The target, Escherichia coli O157:H7 protoporphyrinogen IX dehydrogenase [quinone]: MKTLILFSTRDGQTREIASYLASELKELGIQADVANVHRIEEPQWENYDRVVIGASIRYGHYHSAFQEFVKKHATRLNSMPSAFYSVNLVARKPEKRTPQTNSYARKFLMNSQWRPDRCAVIAGALRYPRYRWYDRFMIKLIMKMSGGETDTRKEVVYTDWEQVANFAREIAHLTDKPTLK

The starting minibinder, 93 residues long: SREMIERVISEYGSGLTPEDFEFLSRYAAEKAKHSSGRRREAFELLAKVFAAAARITSASSEEELRRAIREYKRALSSLGEEEREEIIYGLAQ

Backbone model:
């Protein structure tokens, strides 16, 4: 049986984390499929015994397609071993790497019918060259407010890859849940 | 001063037209409509900065741009450091 890893991304970092998780799981003897949640209406659930969903934010919001997917499939997700990872730049600070300390992840989980068995809050990346030109200048001005990185030729990866590897081990040890009818 | 305005244009808009700055202003205003509280205020100020840049690049007023930047800095300084980090870095990612 395989693990399904779904990602919702705007600049690719959530996808990079999904690929890393799949590679780590493969080293543990677990096959994983990685897919863009924005392109899937109905997964072939029968092929999977675990599901992982990762999502990033932009301008304070998760992508609407991700939110709609979770709402539509909450019963199925709750009936099987599942994990969630939230990606945002606030989590570059280690104390902001839990659902209790990261307001974006906390709000999502409070407002969701999905109850994942494991949650991670993982720092993303600032990837100016990958942004549409208007997002690039918007984000540059936003970052200037805080003294953050404003060189639009740069990519800065804040992701703690050891945290991601640890999360993969947590996913590998999820216990099976009874199938709901 | 003219130096400050030229710096803003150089940093954020080298090669951008007044129409590009007007688009950025409208884009920021649209994000404000879907935001509340301090996030809405931040996007409204960004819209003002881009609108001022559009006016300056079309031979308009440097005082309007300077005013918009001052309002932006003042609004930002009214936030606690933790709230500022949460808003700014949540908007960027």
């Amino acid at each position: 049986m395989k693990t399904l890893i779904l990602f919702s991304t705007r600049d690719g970092q959530t996808r990079e984390i999904a690929s890393y998780l799949a590679s780590e799981l493969k080293e543990l003897g677990i096959q994983a499929d990685v897919a863009n949640v924005h392109r899937i209406e109905e997964p072939q659930w029968e092929n999977y015994d675990r599901v992982v969903i990762g999502a990033s934010i932009r301008y304070g919001h998760y992508h609407s397609a991700f939110q709609e997917f979770v709402k539509k499939h909450a019963t199925r997700l709750n009936s099987m071993p599942s994990a969630f990872y939230s990606v945002n730049l606030v989590a570059r600070k280690p104390e902001k790497r839990t659902p209790q300390t990261n307001s974006y992840a906390r709000k999502f989980l409070m407002n969701s019918q999905w109850r994942p068995d494991r949650c991670a809050v993982i720092a993303g990346a600032l990837r100016y060259p990958r942004y549409r030109w208007y997002d690039r200048f918007m984000i540059k001005l936003i970052m200037k407010m805080s003294g953050g990185e404003t060189d639009t030729r740069k990519e800065v990866v804040y992701t703690d890859w050891e945290q991601v590897a640890n999360f993969a081990r947590e996913i590998a040890h999820l216990t099976d849940k009874p199938t709901l009818k | 001063s003219r130096e400050m305005i030229e710096r803003v244009i150089s940093e954020y808009g080298s090669g951008l037209t007044p129409e590009d700055f007007e688009f950025l202003s409208r884009y920021a205003a649209e994000k404000a409509k879907h935001s509340s509280g301090r996030r809405r205020e931040a996007f409204e100020l960004l819209a003002k900065v881009f609108a001022a840049a559009a006016r300056i690049t079309s031979a308009s007023s440097e005082e309007e741009l300077r005013r918009a930047i001052r309002e932006y800095k003042r609004a930002l300084s009214s936030l606690g450091e933790e709230e500022r980090e949460e808003i700014i870095y949540g908007l960027a990612q």

At the starting site, binder helices 1 to 4 covered a largely hydrophobic, helical stretch of the target from W133 to M145. Binder helix 5 reached toward target Y59, G60, V90 and Y104 and the basic R92, K93 and K96. All structures and changes in binding described here came from computation, and none was measured.

## Design 1

Y12E+Y89L+L91F underperformed the starting binder in silico, so the start remained the template, the best design so far. Binder Y12 had rested on target K140 and L141, Y89 on target L89, V90, R92 and M143, and L91 on target Y59. The variant could not be placed reliably, leaving the cause unresolved.

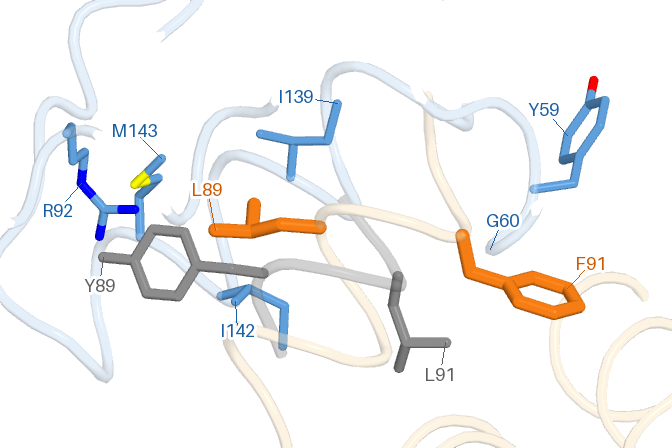
Y89L+L91F near target Y59, R92, I142 and M143, with the old binder laid onto the new pose (old side chains gray, new ones orange, target residues blue). The close-ups each come from a single predicted structure, whose polar contacts are dashed; some don't hold up in repeat predictions, and the text doesn't count them.

## Design 2

L16Y+E86T+L91F outperformed the template by a large predicted margin and replaced it. Binder Y16 covered target W133 and F137, as leucine had. Binder T86 hydrogen-bonded to target Y104, giving up glutamate's bonds to S103. Binder residue 91 left target Y59 for D135 and I139, while binder F21 and F50 gained contact with target F137. Fuller coverage of the hydrophobic helix may have helped, but no replacement could be credited alone.

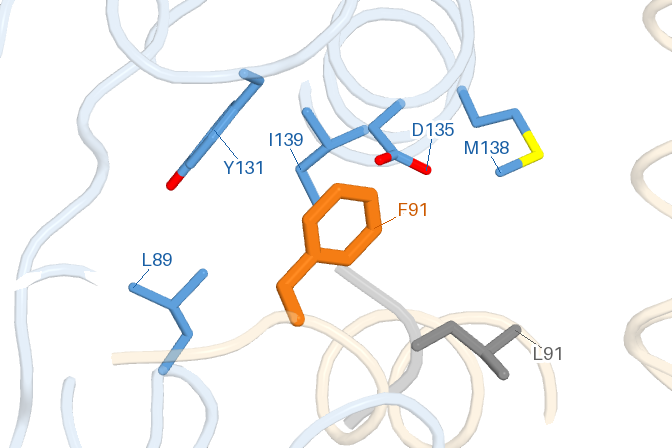
L91F near target D135, M138 and I139, with the old binder laid onto the new pose.

## Design 3

I88L outperformed the template in silico and was carried forward. Isoleucine had touched target L89, V90, I139 and I142, whereas leucine lay against I142 and M143. Next door, binder Y89 gained a backbone hydrogen bond with target G60. Moving the side-chain branch away from the backbone may have let helix 5 settle better while staying hydrophobic.

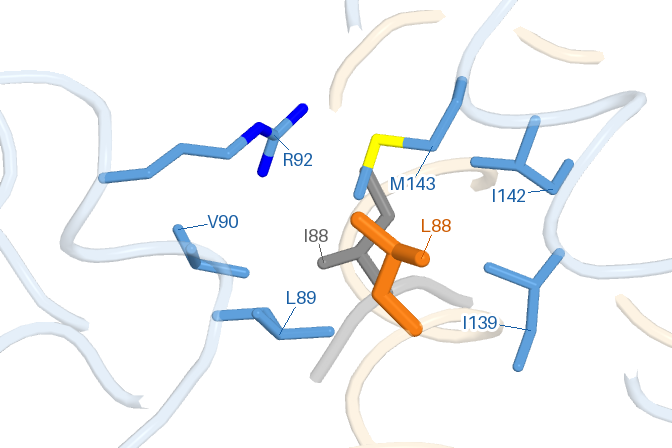
I88L among target L89, V90, I139, I142 and M143.

## Design 4

Y12L+Y16L+Y89F roughly matched the template in silico and was not kept. Binder L12 only grazed target F137, and L16 retained F137 but lost W133. Binder F89 stayed against target N88, V90 and Y104 without tyrosine's hydrogen bonds to N102 and G60. The hydroxyl seemed dispensable here, although new contacts from binder Y27 and K31 to target Y59 may have compensated.

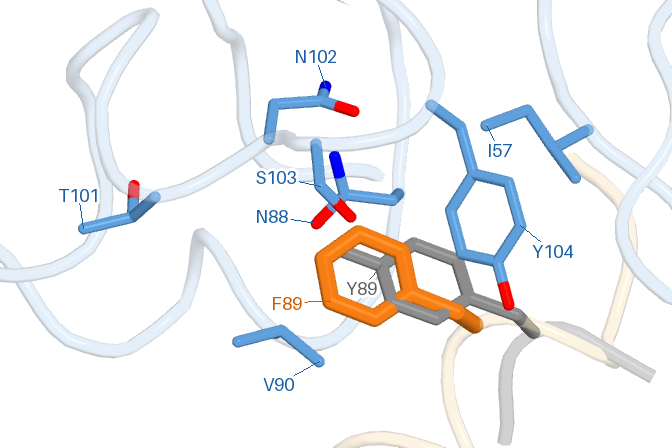
Y89F beside target N88, V90, N102 and Y104.

## Design 5

With F23M+L24W+L88F, the binder greatly underperformed the template in silico. Binder F23 and L24 had shared target W133 and Y134, and binder L88 had met target I142 and M143. No dependable pose emerged. Larger rings at 24 and 88 might have crowded surfaces that leucine already fitted.

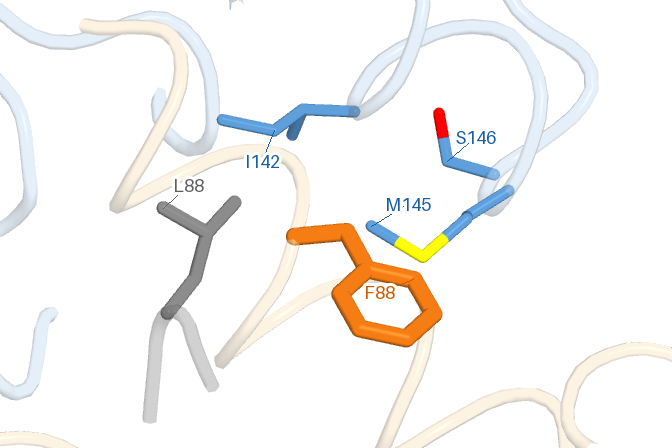
L88F near target I142, M145 and S146, with the old binder laid onto the new pose.

## Design 6

R39I+L88Y+Y89L underperformed heavily in silico, and the pose shifted. Binder residue 88 moved from target I142 and M143 to the segment from I57 to G60, while binder residue 89 left target N102 and Y104 and now touched L89, V90 and I142. Binder I39 met target G60 and H61, where arginine had only skimmed Y59 and G60. Binder F91 lost target D135 and M138, suggesting that the new contacts came at the expense of packing on the target helix.

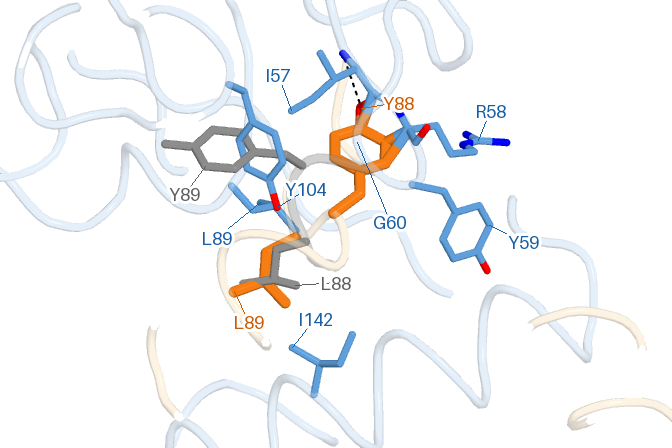
L88Y+Y89L near target I57, Y59, L89 and I142, with the old binder laid onto the new pose.

## Design 7

E11D+L46S+L76V fell far below the template in silico. Binder E11, L46 and L76 had contacted target K144, M138 and M145, respectively. Every replacement shortened a side chain, and serine added polarity beside a methionine. Lost packing was a plausible cause, but there was no trustworthy pose to confirm it.

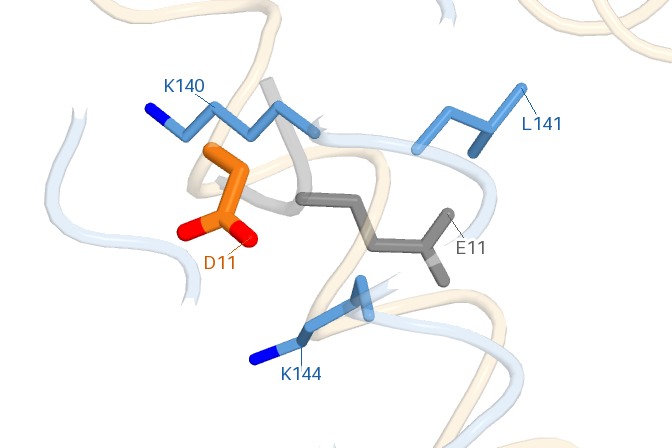
E11D beside target K140, L141 and K144.

## Design 8

G90F left predicted performance about level, so the template kept glycine. Where glycine had scarcely reached target Y59 and G60, phenylalanine lay against both and made a backbone hydrogen bond with Y59. Salt bridges from binder E81 and E85 were lost or rearranged. There appeared to be room for a ring, but no net benefit.

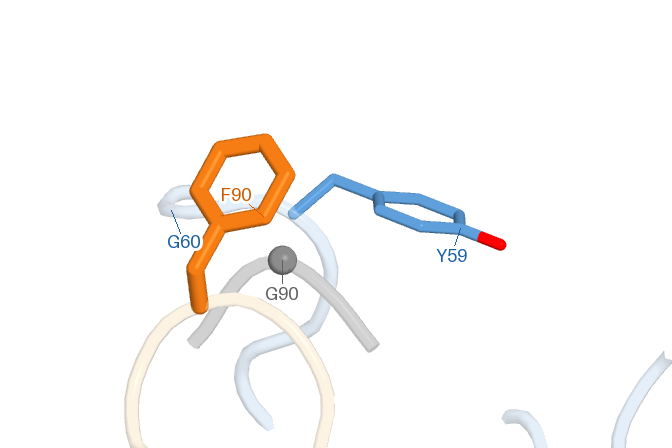
G90F beside target Y59 and G60.

## Design 9

On its own, I87F underperformed the template severely in silico. Binder I87 had leaned on target I142, and the variant had no reliable placement. Since both side chains are hydrophobic, size or shape was the likelier problem.

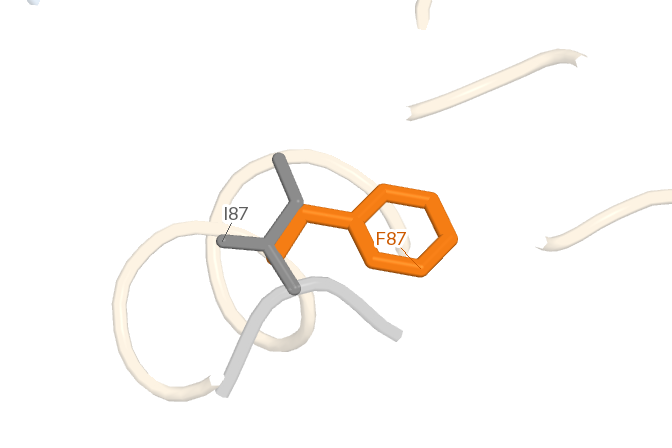
I87F, with the old binder laid onto the new pose and no target residue drawn.

## Design 10

I87W also underperformed by a wide computed margin. With a still larger ring replacing the isoleucine against target I142, the pose was again uncertain. Together, these results suggested that binder position 87 suited a compact aliphatic side chain.

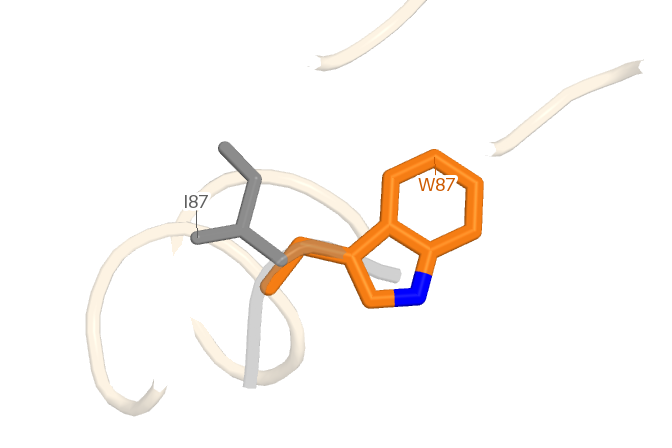
I87W, shown without target residues and with the old binder laid onto the new pose.

## Design 11

Y89Q+G90A+F91L performed on a par with the template in silico and was set aside. Binder Q89 retained target N88, V90 and Y104 but lost the hydrogen bonds to G60 and N102. Binder A90 touched target Y59, and L91 kept target M138 and I139 while releasing D135. In this combination, neither aromatic ring appeared essential.

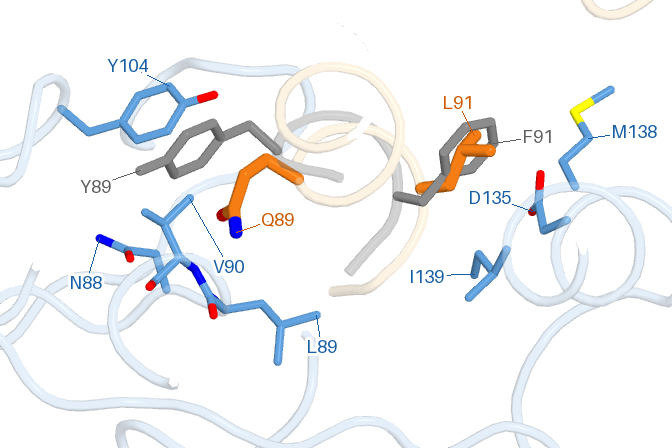
Y89Q+F91L among target N88, V90, Y104, M138 and I139.

## Design 12

E85D+T86E+F91L outperformed the template in silico and took its place. Binder D85 kept target V90 and the salt bridge to K96, and also paired with K93. Binder E86 only brushed target S103 and Y104, where threonine had made no lasting contact, and L91 held target M138 and I139. Binder R39 gained a hydrogen bond to target Y104. The shorter acid may have suited the lysine-bearing loop, though its contribution was not isolated.

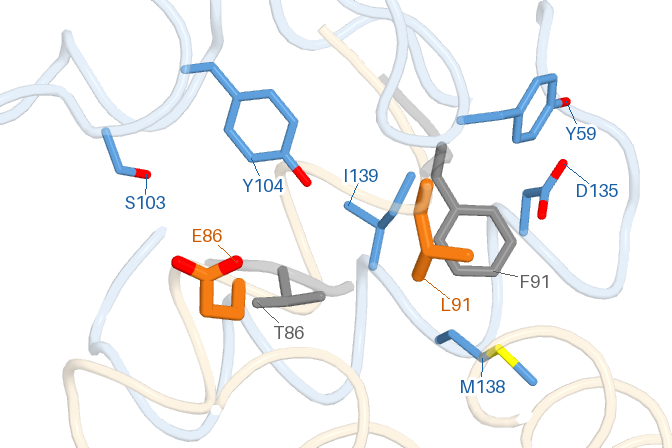
T86E+F91L near target S103, Y104, M138 and I139.

## Design 13

F23W+L46Y+A92N substantially underperformed the new template in silico. Binder F23 had covered target W133 and Y134, L46 had met target M138, and A92 had sat at the edge of target I57, Y59, Y131 and I139. All three grew, so crowding was possible, but the pose was too uncertain to tell.

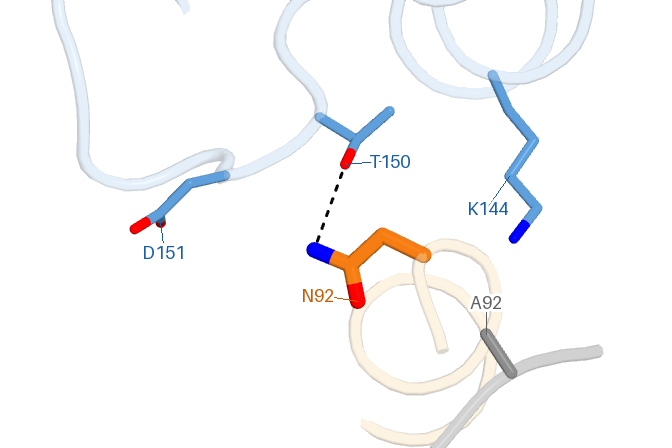
A92N near target K144, T150 and D151, with the old binder laid onto the new pose.

## Design 14

The single replacement F50R underperformed sharply in silico. Binder F50 had nestled against target F137, M138 and L141, and no credible pose remained without it. Arginine probably fared poorly because this nonpolar patch offered nothing to offset the cost of burying a charge.

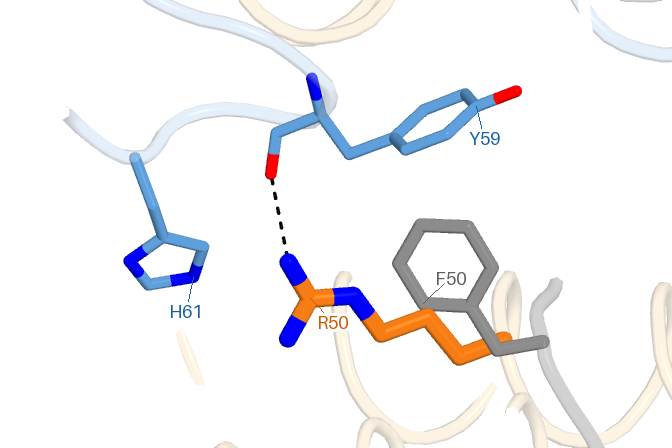
F50R near target Y59 and H61, with the old binder laid onto the new pose.

## Design 15

Y12E+Y27R+I87F trailed far behind the template in silico. Binder Y12 had lain on target F137 and L141, while Y27 had contacted target Y134 and M138 and hydrogen-bonded to D135. The variant could not be positioned with confidence. I87F, at the contact with target I142, had already been damaging alone, so the effect of the new charges remained unknown.

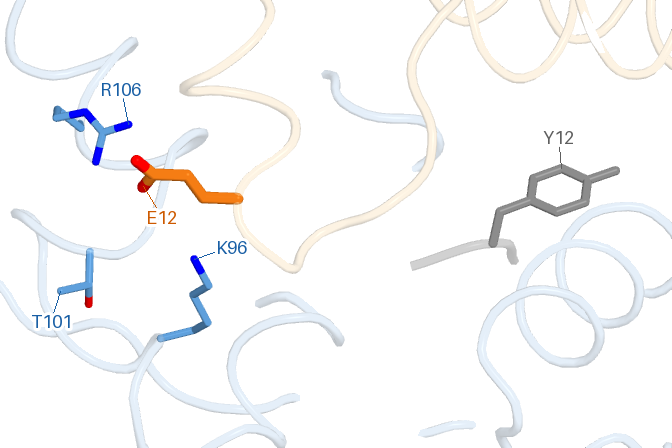
Y12E near target K96, T101 and R106, with the old binder laid onto the new pose.

## Design 16

In silico, L76N+Y89M+L91I underperformed the template. Binder L76 had packed against target L141 and M145, but asparagine hardly reached M145. Binder M89 preserved most of tyrosine's contacts but lost target N102, and I91 kept target M138 and I139 while adding a backbone hydrogen bond with Y59. Lost hydrophobic contact at 76 was one possible cause, inseparable from the other changes.

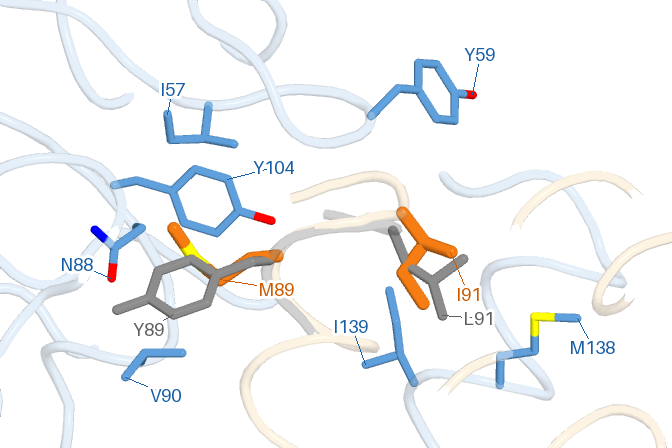
Y89M+L91I among target Y59, N88, V90, Y104, M138 and I139.

## Design 17

R39M+L79G+R84V underperformed by a large margin in silico. Binder R39 had hydrogen-bonded to target Y104 and the G60 backbone, and L79 had touched target M145. Binder R84 had lain along target I142 and M145 and bonded to S146. The new side chains could not donate those hydrogen bonds, and glycine offered little packing, but without a reliable pose these remained guesses at the cause.

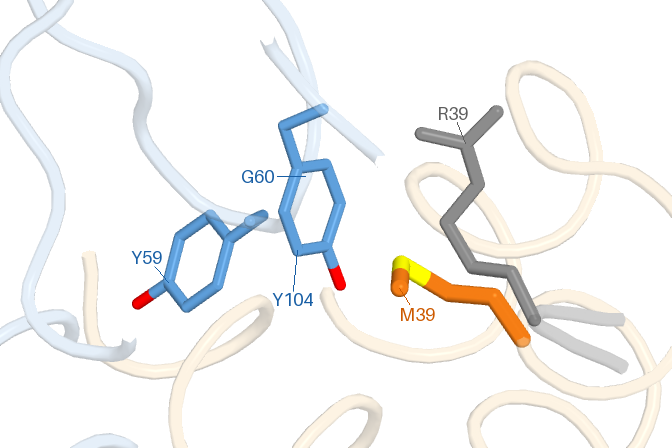
R39M beside target Y59, G60 and Y104.

## Design 18

Y89S underperformed the template in silico. Serine preserved the backbone hydrogen bond with target G60 and contact with Y104, but lost I57, N88, V90 and N102. Since phenylalanine and glutamine had been tolerated in combinations, reach across this pocket probably mattered more than tyrosine's particular chemistry.

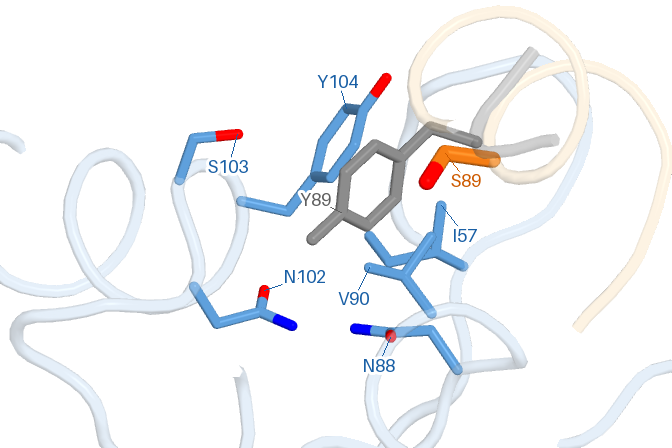
Y89S beside target I57, N88, V90, N102 and Y104.

## The final template

Design 12 was the best overall and greatly outperformed the start in silico, with a confidently predicted interface. It carried L16Y+E85D+I88L, as positions 86 and 91 had returned to their original residues.

Its sequence: SREMIERVISEYGSGYTPEDFEFLSRYAAEKAKHSSGRRREAFELLAKVFAAAARITSASSEEELRRAIREYKRALSSLGEEERDEILYGLAQ

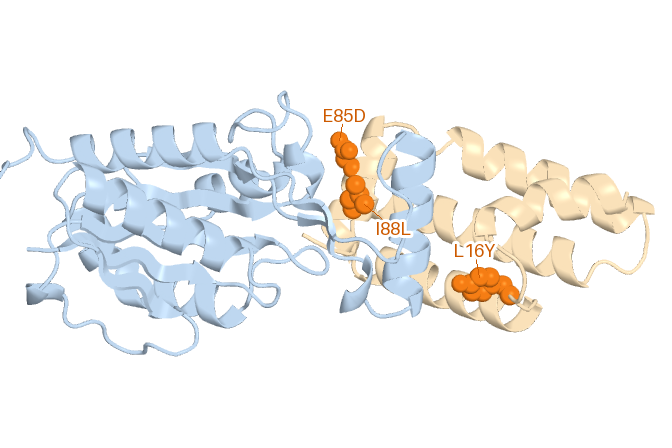
The whole final complex, with the target pale blue, the binder pale orange and the side chains that differ from the start as orange spheres.

The predictions favored broad hydrophobic coverage of the target from W133 to M145. Binder aromatics Y12, Y16, F21, F23, Y27 and F50 surrounded target W133, Y134, F137, M138 and L141. Leucines at binder positions 24, 46, 76, 79, 88 and 91, together with I87, completed that surface. Single replacements gave the clearest support to leucine over isoleucine at 88, a compact aliphatic residue at 87 and a nonpolar one at 50.

Around this core, the favored design placed an acid at binder 85 near target K93 and K96, hydrogen-bonding arginines at binder 39 and 84, and a side chain at binder 89 long enough to reach target N88, V90 and Y104. Binder position 90 tolerated added bulk, and 91 accommodated leucine or phenylalanine.

The predictions argued against aromatic rings at binder 87, arginine at 50 and serine at 89. Less certainly, because these came only in combinations, they disfavored rings at 88, extra bulk at 24 or 46, glutamate at 12, and small or polar replacements for the leucines at 46, 76 and 79.